Designing a nanobody against a Bifidobacterium transcription regulator

A tyrosine on one of the target's helices marks this binding site, among glutamates, arginines and a nonpolar patch beside a strand. The target is a Bifidobacterium transcription regulator, possibly just one domain of it. All structures and binding effects described here are computed, not measured in a laboratory.

Target sequence: MRLVLQQMTYFVAVVEEGTFLRAAERCNISQSAISQQIKALEGRLGVPLLRRSGRGFELTEAGEYFYNRSRSLLRSVDTLTKRTREIGDQAHSSLAVGYLHLSARLNSCKR

Starting nanobody: QVQLVESGGGLVQPGRSLRLSCAASGYDFSIFAMAWYRQAPGKQRELVASITSKGSTDYADSVKGRFTISRDNGKNTVYLQMNSLKPEDTAVYYCNVKGFRYWGQGTQVTVSS

Backbone model:
């Protein structure tokens, strides 16, 4: 089984924004697309991360664990890419363009 | 660990106003949506109002136009201004990070003549 890094990023946005609508706006995708990605993530894990609660959702125990660990992992991925670029820039300044494109894609849901 | 301390409740007459405060600590307050909930005796806890990290708000139909949620990220505080209070607003009010299960003791609001 493989986790998809982008699905982790979508889940983190849903939790922090508190609604699928606001997370979709933050991530520049449709509300239906982010909902489908969360369902796909739950399918990969074999457990629900969210449950319906009134007019919205709540985190399951698994969802809270997954959020906290995913946020830590995503910070580590960011550090990895930044440190890799720093090492490469010390040797080859022209490589920064490619890194900025990759970093922008991975950070699309931040903020 | 997350700590949420509600205050500002009390006994008031119908038509009056109260302002609730929620002091938050133990997490990065500024990145999460916050919400106010209430629970009347014998009823389920219900969402009253929510506010995103960027300030966008949403309200339950029963409180629209009367209640206003706001936040101050510099003070890690969320507020609920409650105007034109009715007896059916009587409940224990709780704040929380939206979607999370960190429940404190809440603050009692009682609206009666």

Numbering runs sequentially along each chain, not by an antibody scheme. At the start, the binder's CDR1 places Phe32 against target Glu16 and Tyr67, and Ala33 makes a backbone hydrogen bond with Glu16. Thr52 in CDR2 rests on target Arg22. In CDR3, Gly99 pairs backbones with target Leu59, Phe100 lies against Val15, Leu59, Glu64 and Tyr67, and Arg101 and Tyr102 both engage Glu64.

1. F32P/S53R makes predicted binding far weaker. Binder Phe32 had covered target Glu16 and Tyr67, while Ser53 had no steady partner. The variant cannot be placed reliably. Proline removes an aromatic ring and constrains the backbone, which may disturb CDR1, but the new arginine could also be responsible.

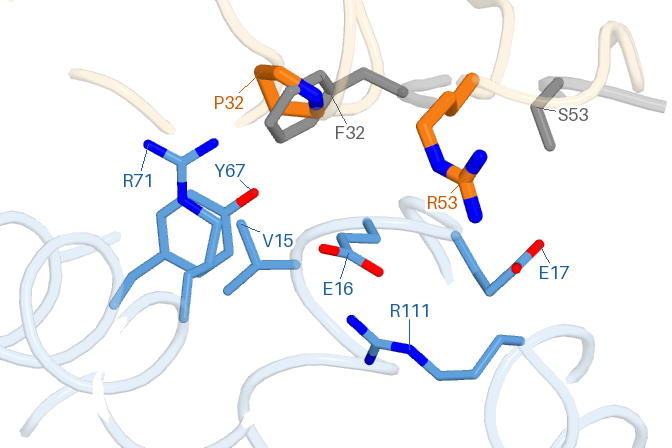
F32P/S53R near target Glu16, Tyr67 and Arg111, with old side chains in gray, new ones in orange and target residues in blue. Only one of the repeated predictions is pictured each time, with dashes for its possible hydrogen bonds; only those that persist from model to model count as bonds in the text.

2. M34R ranks higher and is carried forward. Neither methionine nor arginine at this CDR1 position touches the target steadily. Elsewhere, binder Arg101 gains packing on target Glu58, and Phe100 loses it on Glu64. These shifts do not clearly explain the gain.

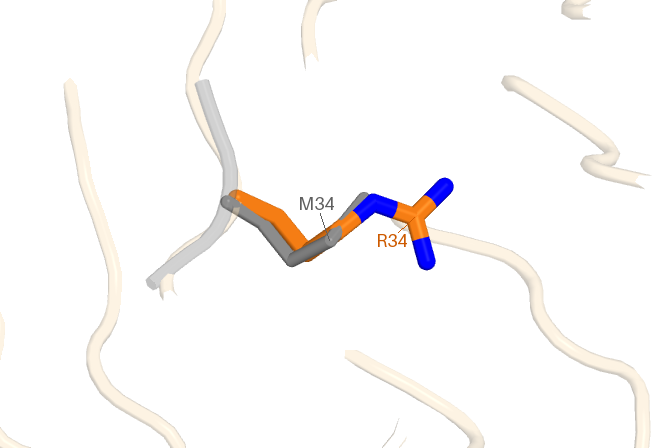
M34R, with no target residue close enough to be drawn.

3. Y27R/F32M/K98M is predicted to be advantageous and becomes the best design so far. Binder Tyr27 only grazed the target, whereas Arg27 forms a salt bridge with target Glu64 and a hydrogen bond with Asn68. Met32 keeps target Glu16 and Tyr67 but loses Val15, and Met98 sits on Gly18 as the lysine did. A long, positive side chain reaching an acidic helix is a plausible source of the gain, though no edit is isolated.

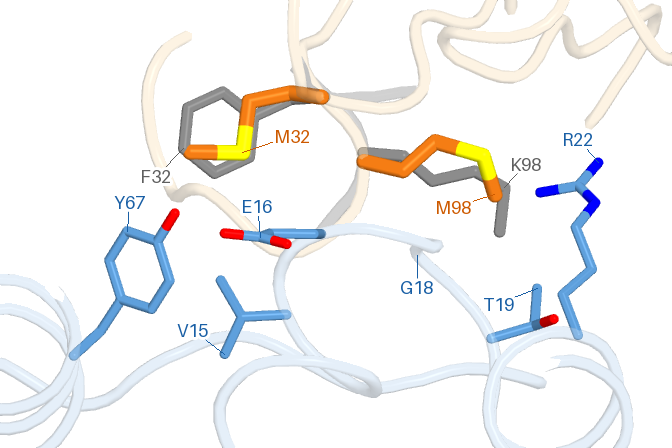
F32M and K98M with target Val15, Glu16, Gly18 and Tyr67.

4. R101G leaves computed binding about level and is not kept. Binder Arg101 had packed on target Glu58 and Glu61 and formed a salt bridge with Glu64, while glycine merely brushes Glu58. That bridge appears dispensable here, perhaps because binder Arg27 and Tyr102 also engage Glu64.

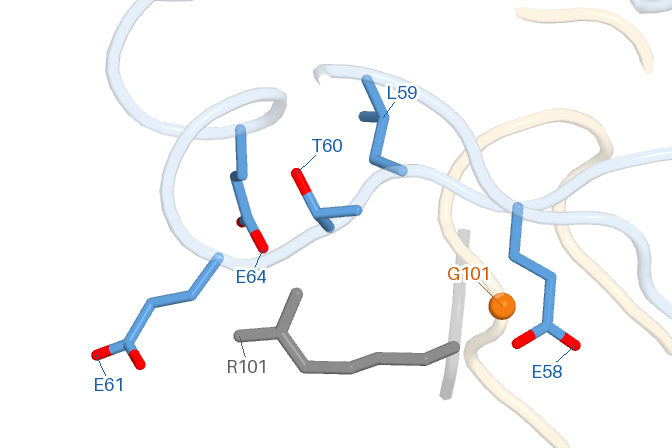
R101G with target Glu58, Glu61 and Glu64.

5. With K54W, computed binding goes down sharply. Binder Lys54 in CDR2 had lain against target Arg111 and hydrogen-bonded to its backbone. The tryptophan variant has no dependable pose, so one can only infer that a rigid, bulky ring is a poor substitute for the flexible lysine.

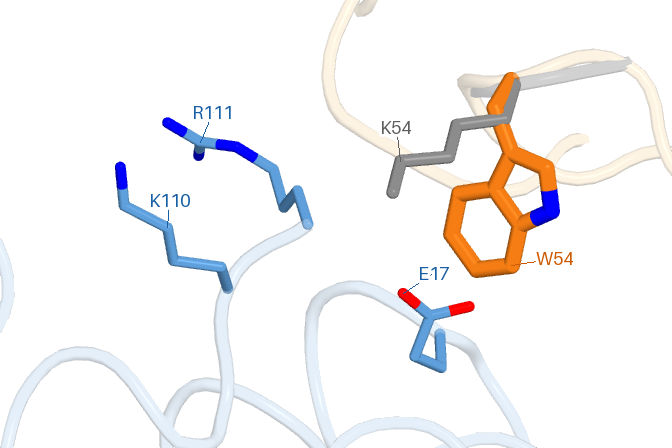
K54W laid onto the earlier design's pose, with target Glu17, Lys110 and Arg111.

6. Y102F ranks far lower. Binder Tyr102 had hydrogen-bonded to target Glu64, and with phenylalanine the binding arrangement becomes uncertain. Only a hydroxyl is removed, which suggests that this donor to the carboxylate matters more than the neighboring Arg101 salt bridge.

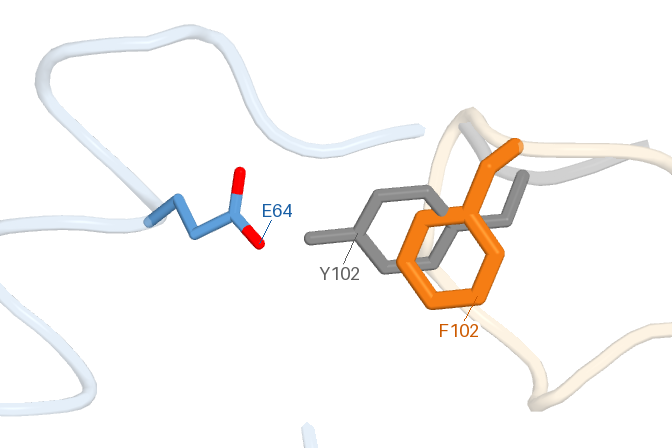
Y102F with target Glu64.

7. I31L is predicted to be severely damaging. Binder Ile31 had packed on target Arg111, and the leucine variant finds no convincing placement. The two residues have the same size and similar chemistry. Isoleucine's branching next to the backbone may help shape CDR1, but its contact alone does not account for so large an effect.

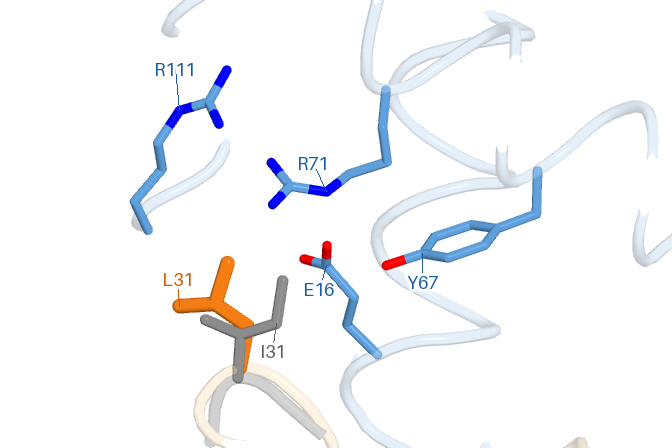
I31L with target Glu16, Tyr67, Arg71 and Arg111.

8. Predicted binding is stronger with M32F, and the edit is kept. The restored binder phenylalanine retains target Glu16 and Tyr67 and regains Val15. A flat ring seems to cover this surface better than a flexible thioether. The gain in trial 3 therefore probably came from the other edits, despite F32M.

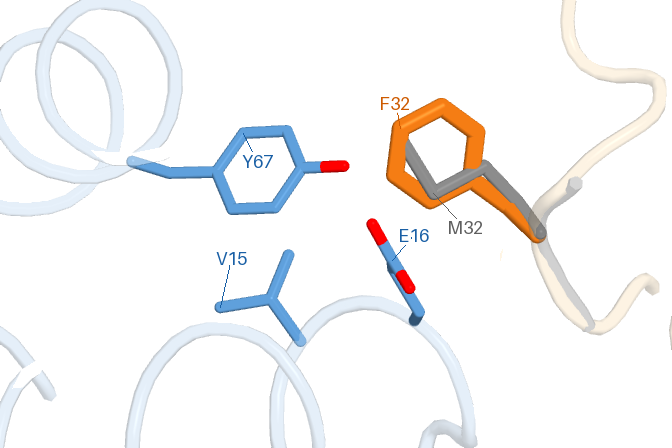
M32F with target Val15, Glu16 and Tyr67.

9. Computed binding goes up with G99I/F100Q, giving a new best design so far. Binder Ile99 preserves glycine's backbone hydrogen bond with target Leu59 and adds a side chain against Val14, Val15, Gly18, Leu50, Phe57 and Glu58. Gln100 gives up the phenylalanine's contacts, instead lying along target Glu58 and hydrogen-bonding to the Phe57 backbone. Binder Asp58 also gains a salt bridge with target Arg22, as Ser50 loses a hydrogen bond to it. Filling the nonpolar pocket from position 99 probably helps, but the pair must share the credit.

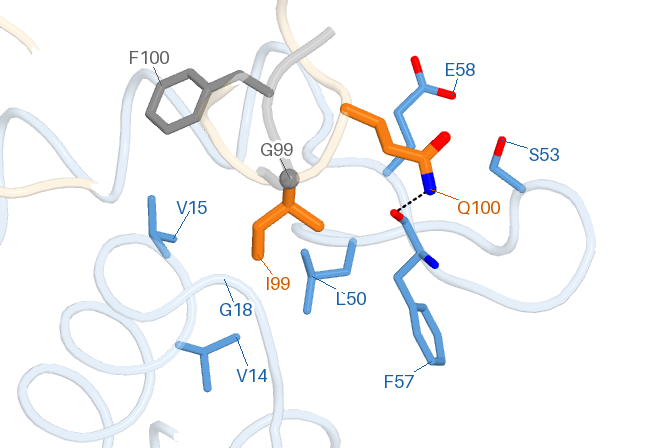
G99I/F100Q with target Val14, Val15, Leu50, Phe57 and Glu58.

10. I31Y/F32N/M98L gives much weaker predicted binding. Binder Ile31 now only skims the target, and tyrosine there packs on target Glu16 and Arg111. However, Asn32 trades the ring's packing for a hydrogen bond to target Tyr67, and Leu98 loses methionine's hold on Leu59 and Tyr67. The binder's Asp58 salt bridge also goes. Lost nonpolar coverage is a likely cause, though the blame cannot be divided.

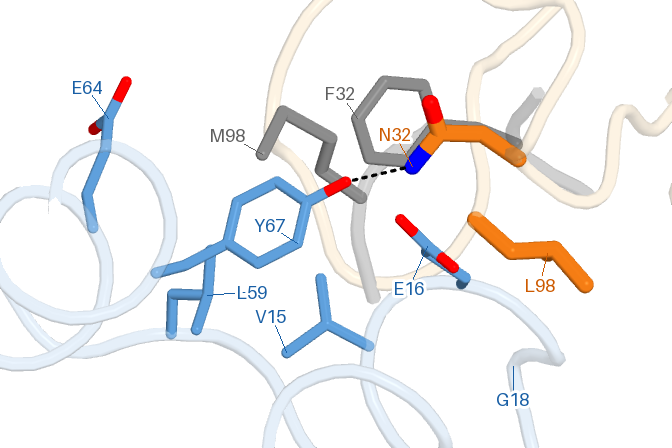
F32N and M98L with target Val15, Glu16, Leu59 and Tyr67.

11. S56T ranks lower. Both serine and threonine at this CDR2 position sit at the fringe of target Arg22, but the variant loses the salt bridge between binder Asp58 and that arginine. The extra methyl may disturb the pairing, so even a marginal residue can matter through its neighbors.

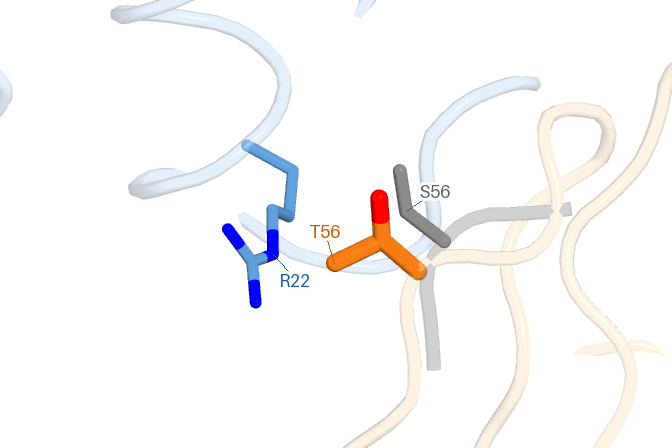
S56T with target Arg22.

12. Computed binding goes down steeply with I31W/Q100Y. Binder Trp31 packs on target Arg111. Tyr100 abandons glutamine's bond to the target Phe57 backbone, packing on Leu59 and Glu64 and hydrogen-bonding to the latter. Meanwhile, binder Arg27 and Asp58 both lose their salt bridges. The large rings seem to win local contacts at the expense of the wider interface, although either could be the cause.

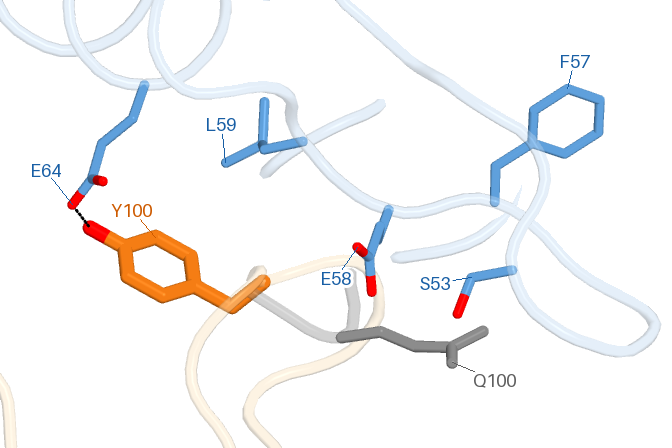
Q100Y with target Phe57, Glu58, Leu59 and Glu64.

13. I31K/A33L is predicted to be highly damaging. Binder Ala33 had paired backbones with target Glu16 and packed on Glu17, and Ile31 had only glancing contacts. No trustworthy pose remains. Leucine may crowd the close backbone approach, but changing position 31 was already very costly by itself in trial 7.

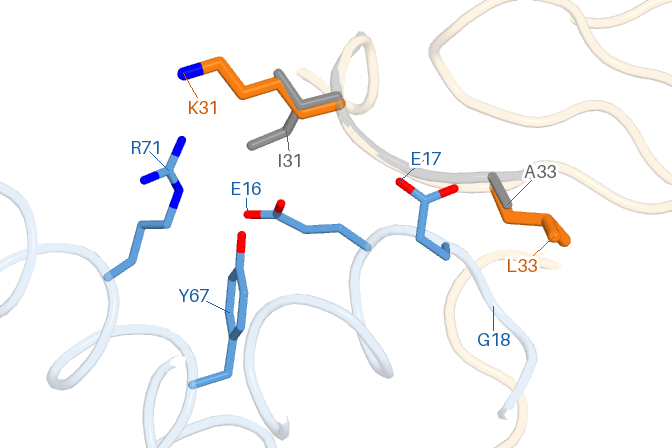
I31K/A33L laid onto the earlier design's pose, with target Glu16, Glu17, Tyr67 and Arg71.

14. F32Y/D58L/I99V ranks much lower. Binder Tyr32 adds a hydrogen bond to target Tyr67 but loses Val15. Leu58 cannot form a salt bridge with target Arg22, and the shorter Val99 keeps its backbone bond but no longer reaches Val14 or Leu50. Binder Arg27 also loses its bonds to target Glu64 and Asn68. Any of these losses could contribute.

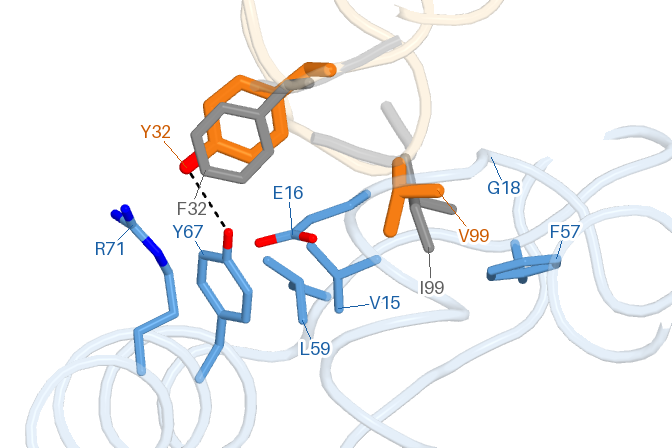
I99V and F32Y with target Val15, Glu16, Phe57, Leu59 and Tyr67.

15. Predicted binding is far weaker with D58W. Binder Asp58 had paired with target Arg22, and the tryptophan variant has no reliable position on the target. This single edit supports a role for the negative charge, although added bulk may also hurt.

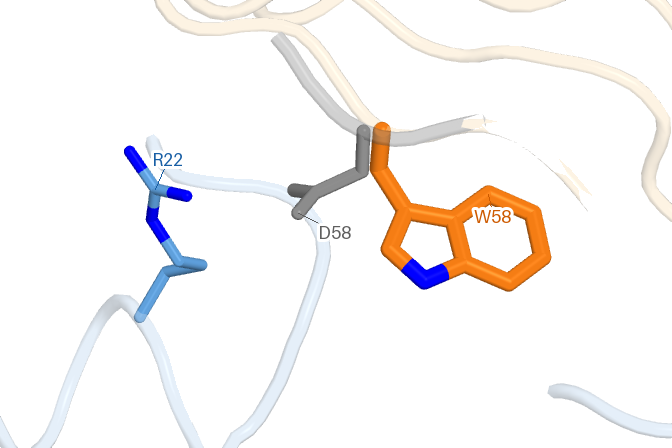
D58W with target Arg22.

16. With I31R/T52N/I99L, computed binding goes down. Binder Arg31 packs on target Glu16 and Arg71, bringing like charges together at the latter. Asn52 swaps packing on target Arg22 for a hydrogen bond to Glu17. Leu99 keeps its backbone bond but loses target Val15, Leu50 and Glu58, and binder Gln100 loses its bond to the target strand. Repulsion and a less complete pocket fit are both plausible causes.

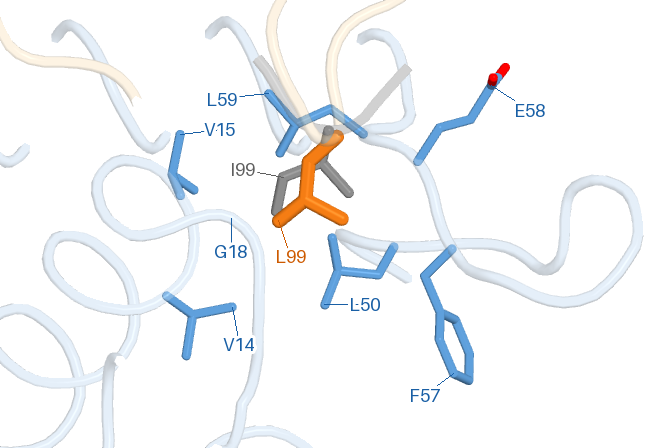
I99L with target Val14, Val15, Leu50, Phe57 and Leu59.

The best design overall comes from trial 9 and carries Y27R/M34R/K98M/G99I/F100Q. It ranks far higher than the start, and its interface is predicted with confidence.

Final nanobody: QVQLVESGGGLVQPGRSLRLSCAASGRDFSIFARAWYRQAPGKQRELVASITSKGSTDYADSVKGRFTISRDNGKNTVYLQMNSLKPEDTAVYYCNVMIQRYWGQGTQVTVSS

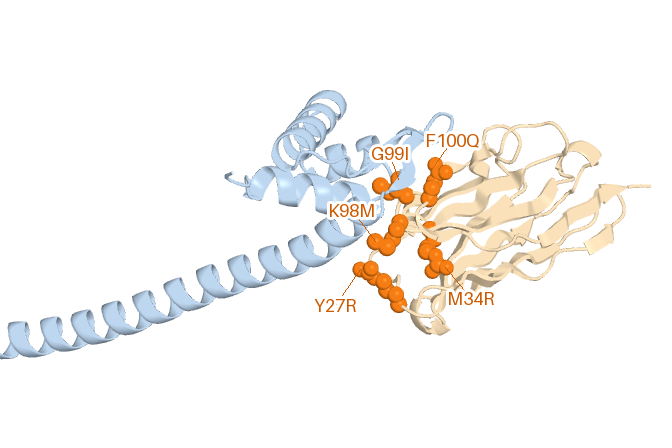
The whole final complex, with the target pale blue, the binder pale orange and side chains that differ from the start as orange spheres.

The predictions favor a nonpolar center with polar anchors around it. Binder Ile99 fills the pocket lined by target Val14, Val15, Leu50 and Phe57, while its backbone pairs with Leu59 and Gln100 bonds to the adjoining strand. The surface around target Tyr67 suits binder Phe32 and Met98, with a small Ala33 against Glu16. Target Glu64 is well served by binder Arg27 and the Tyr102 hydroxyl, while Arg101 appears optional. Target Arg22 favors an acidic partner at binder position 58. Arg34 helps for reasons the contacts leave open.

The predictions argue against replacing binder Ile31, removing the Tyr102 hydroxyl, placing tryptophan at 54 or 58, and enlarging Ser56. Valine or leucine at 99 and polar residues at 32 also look unfavorable, though these are tested only alongside other edits.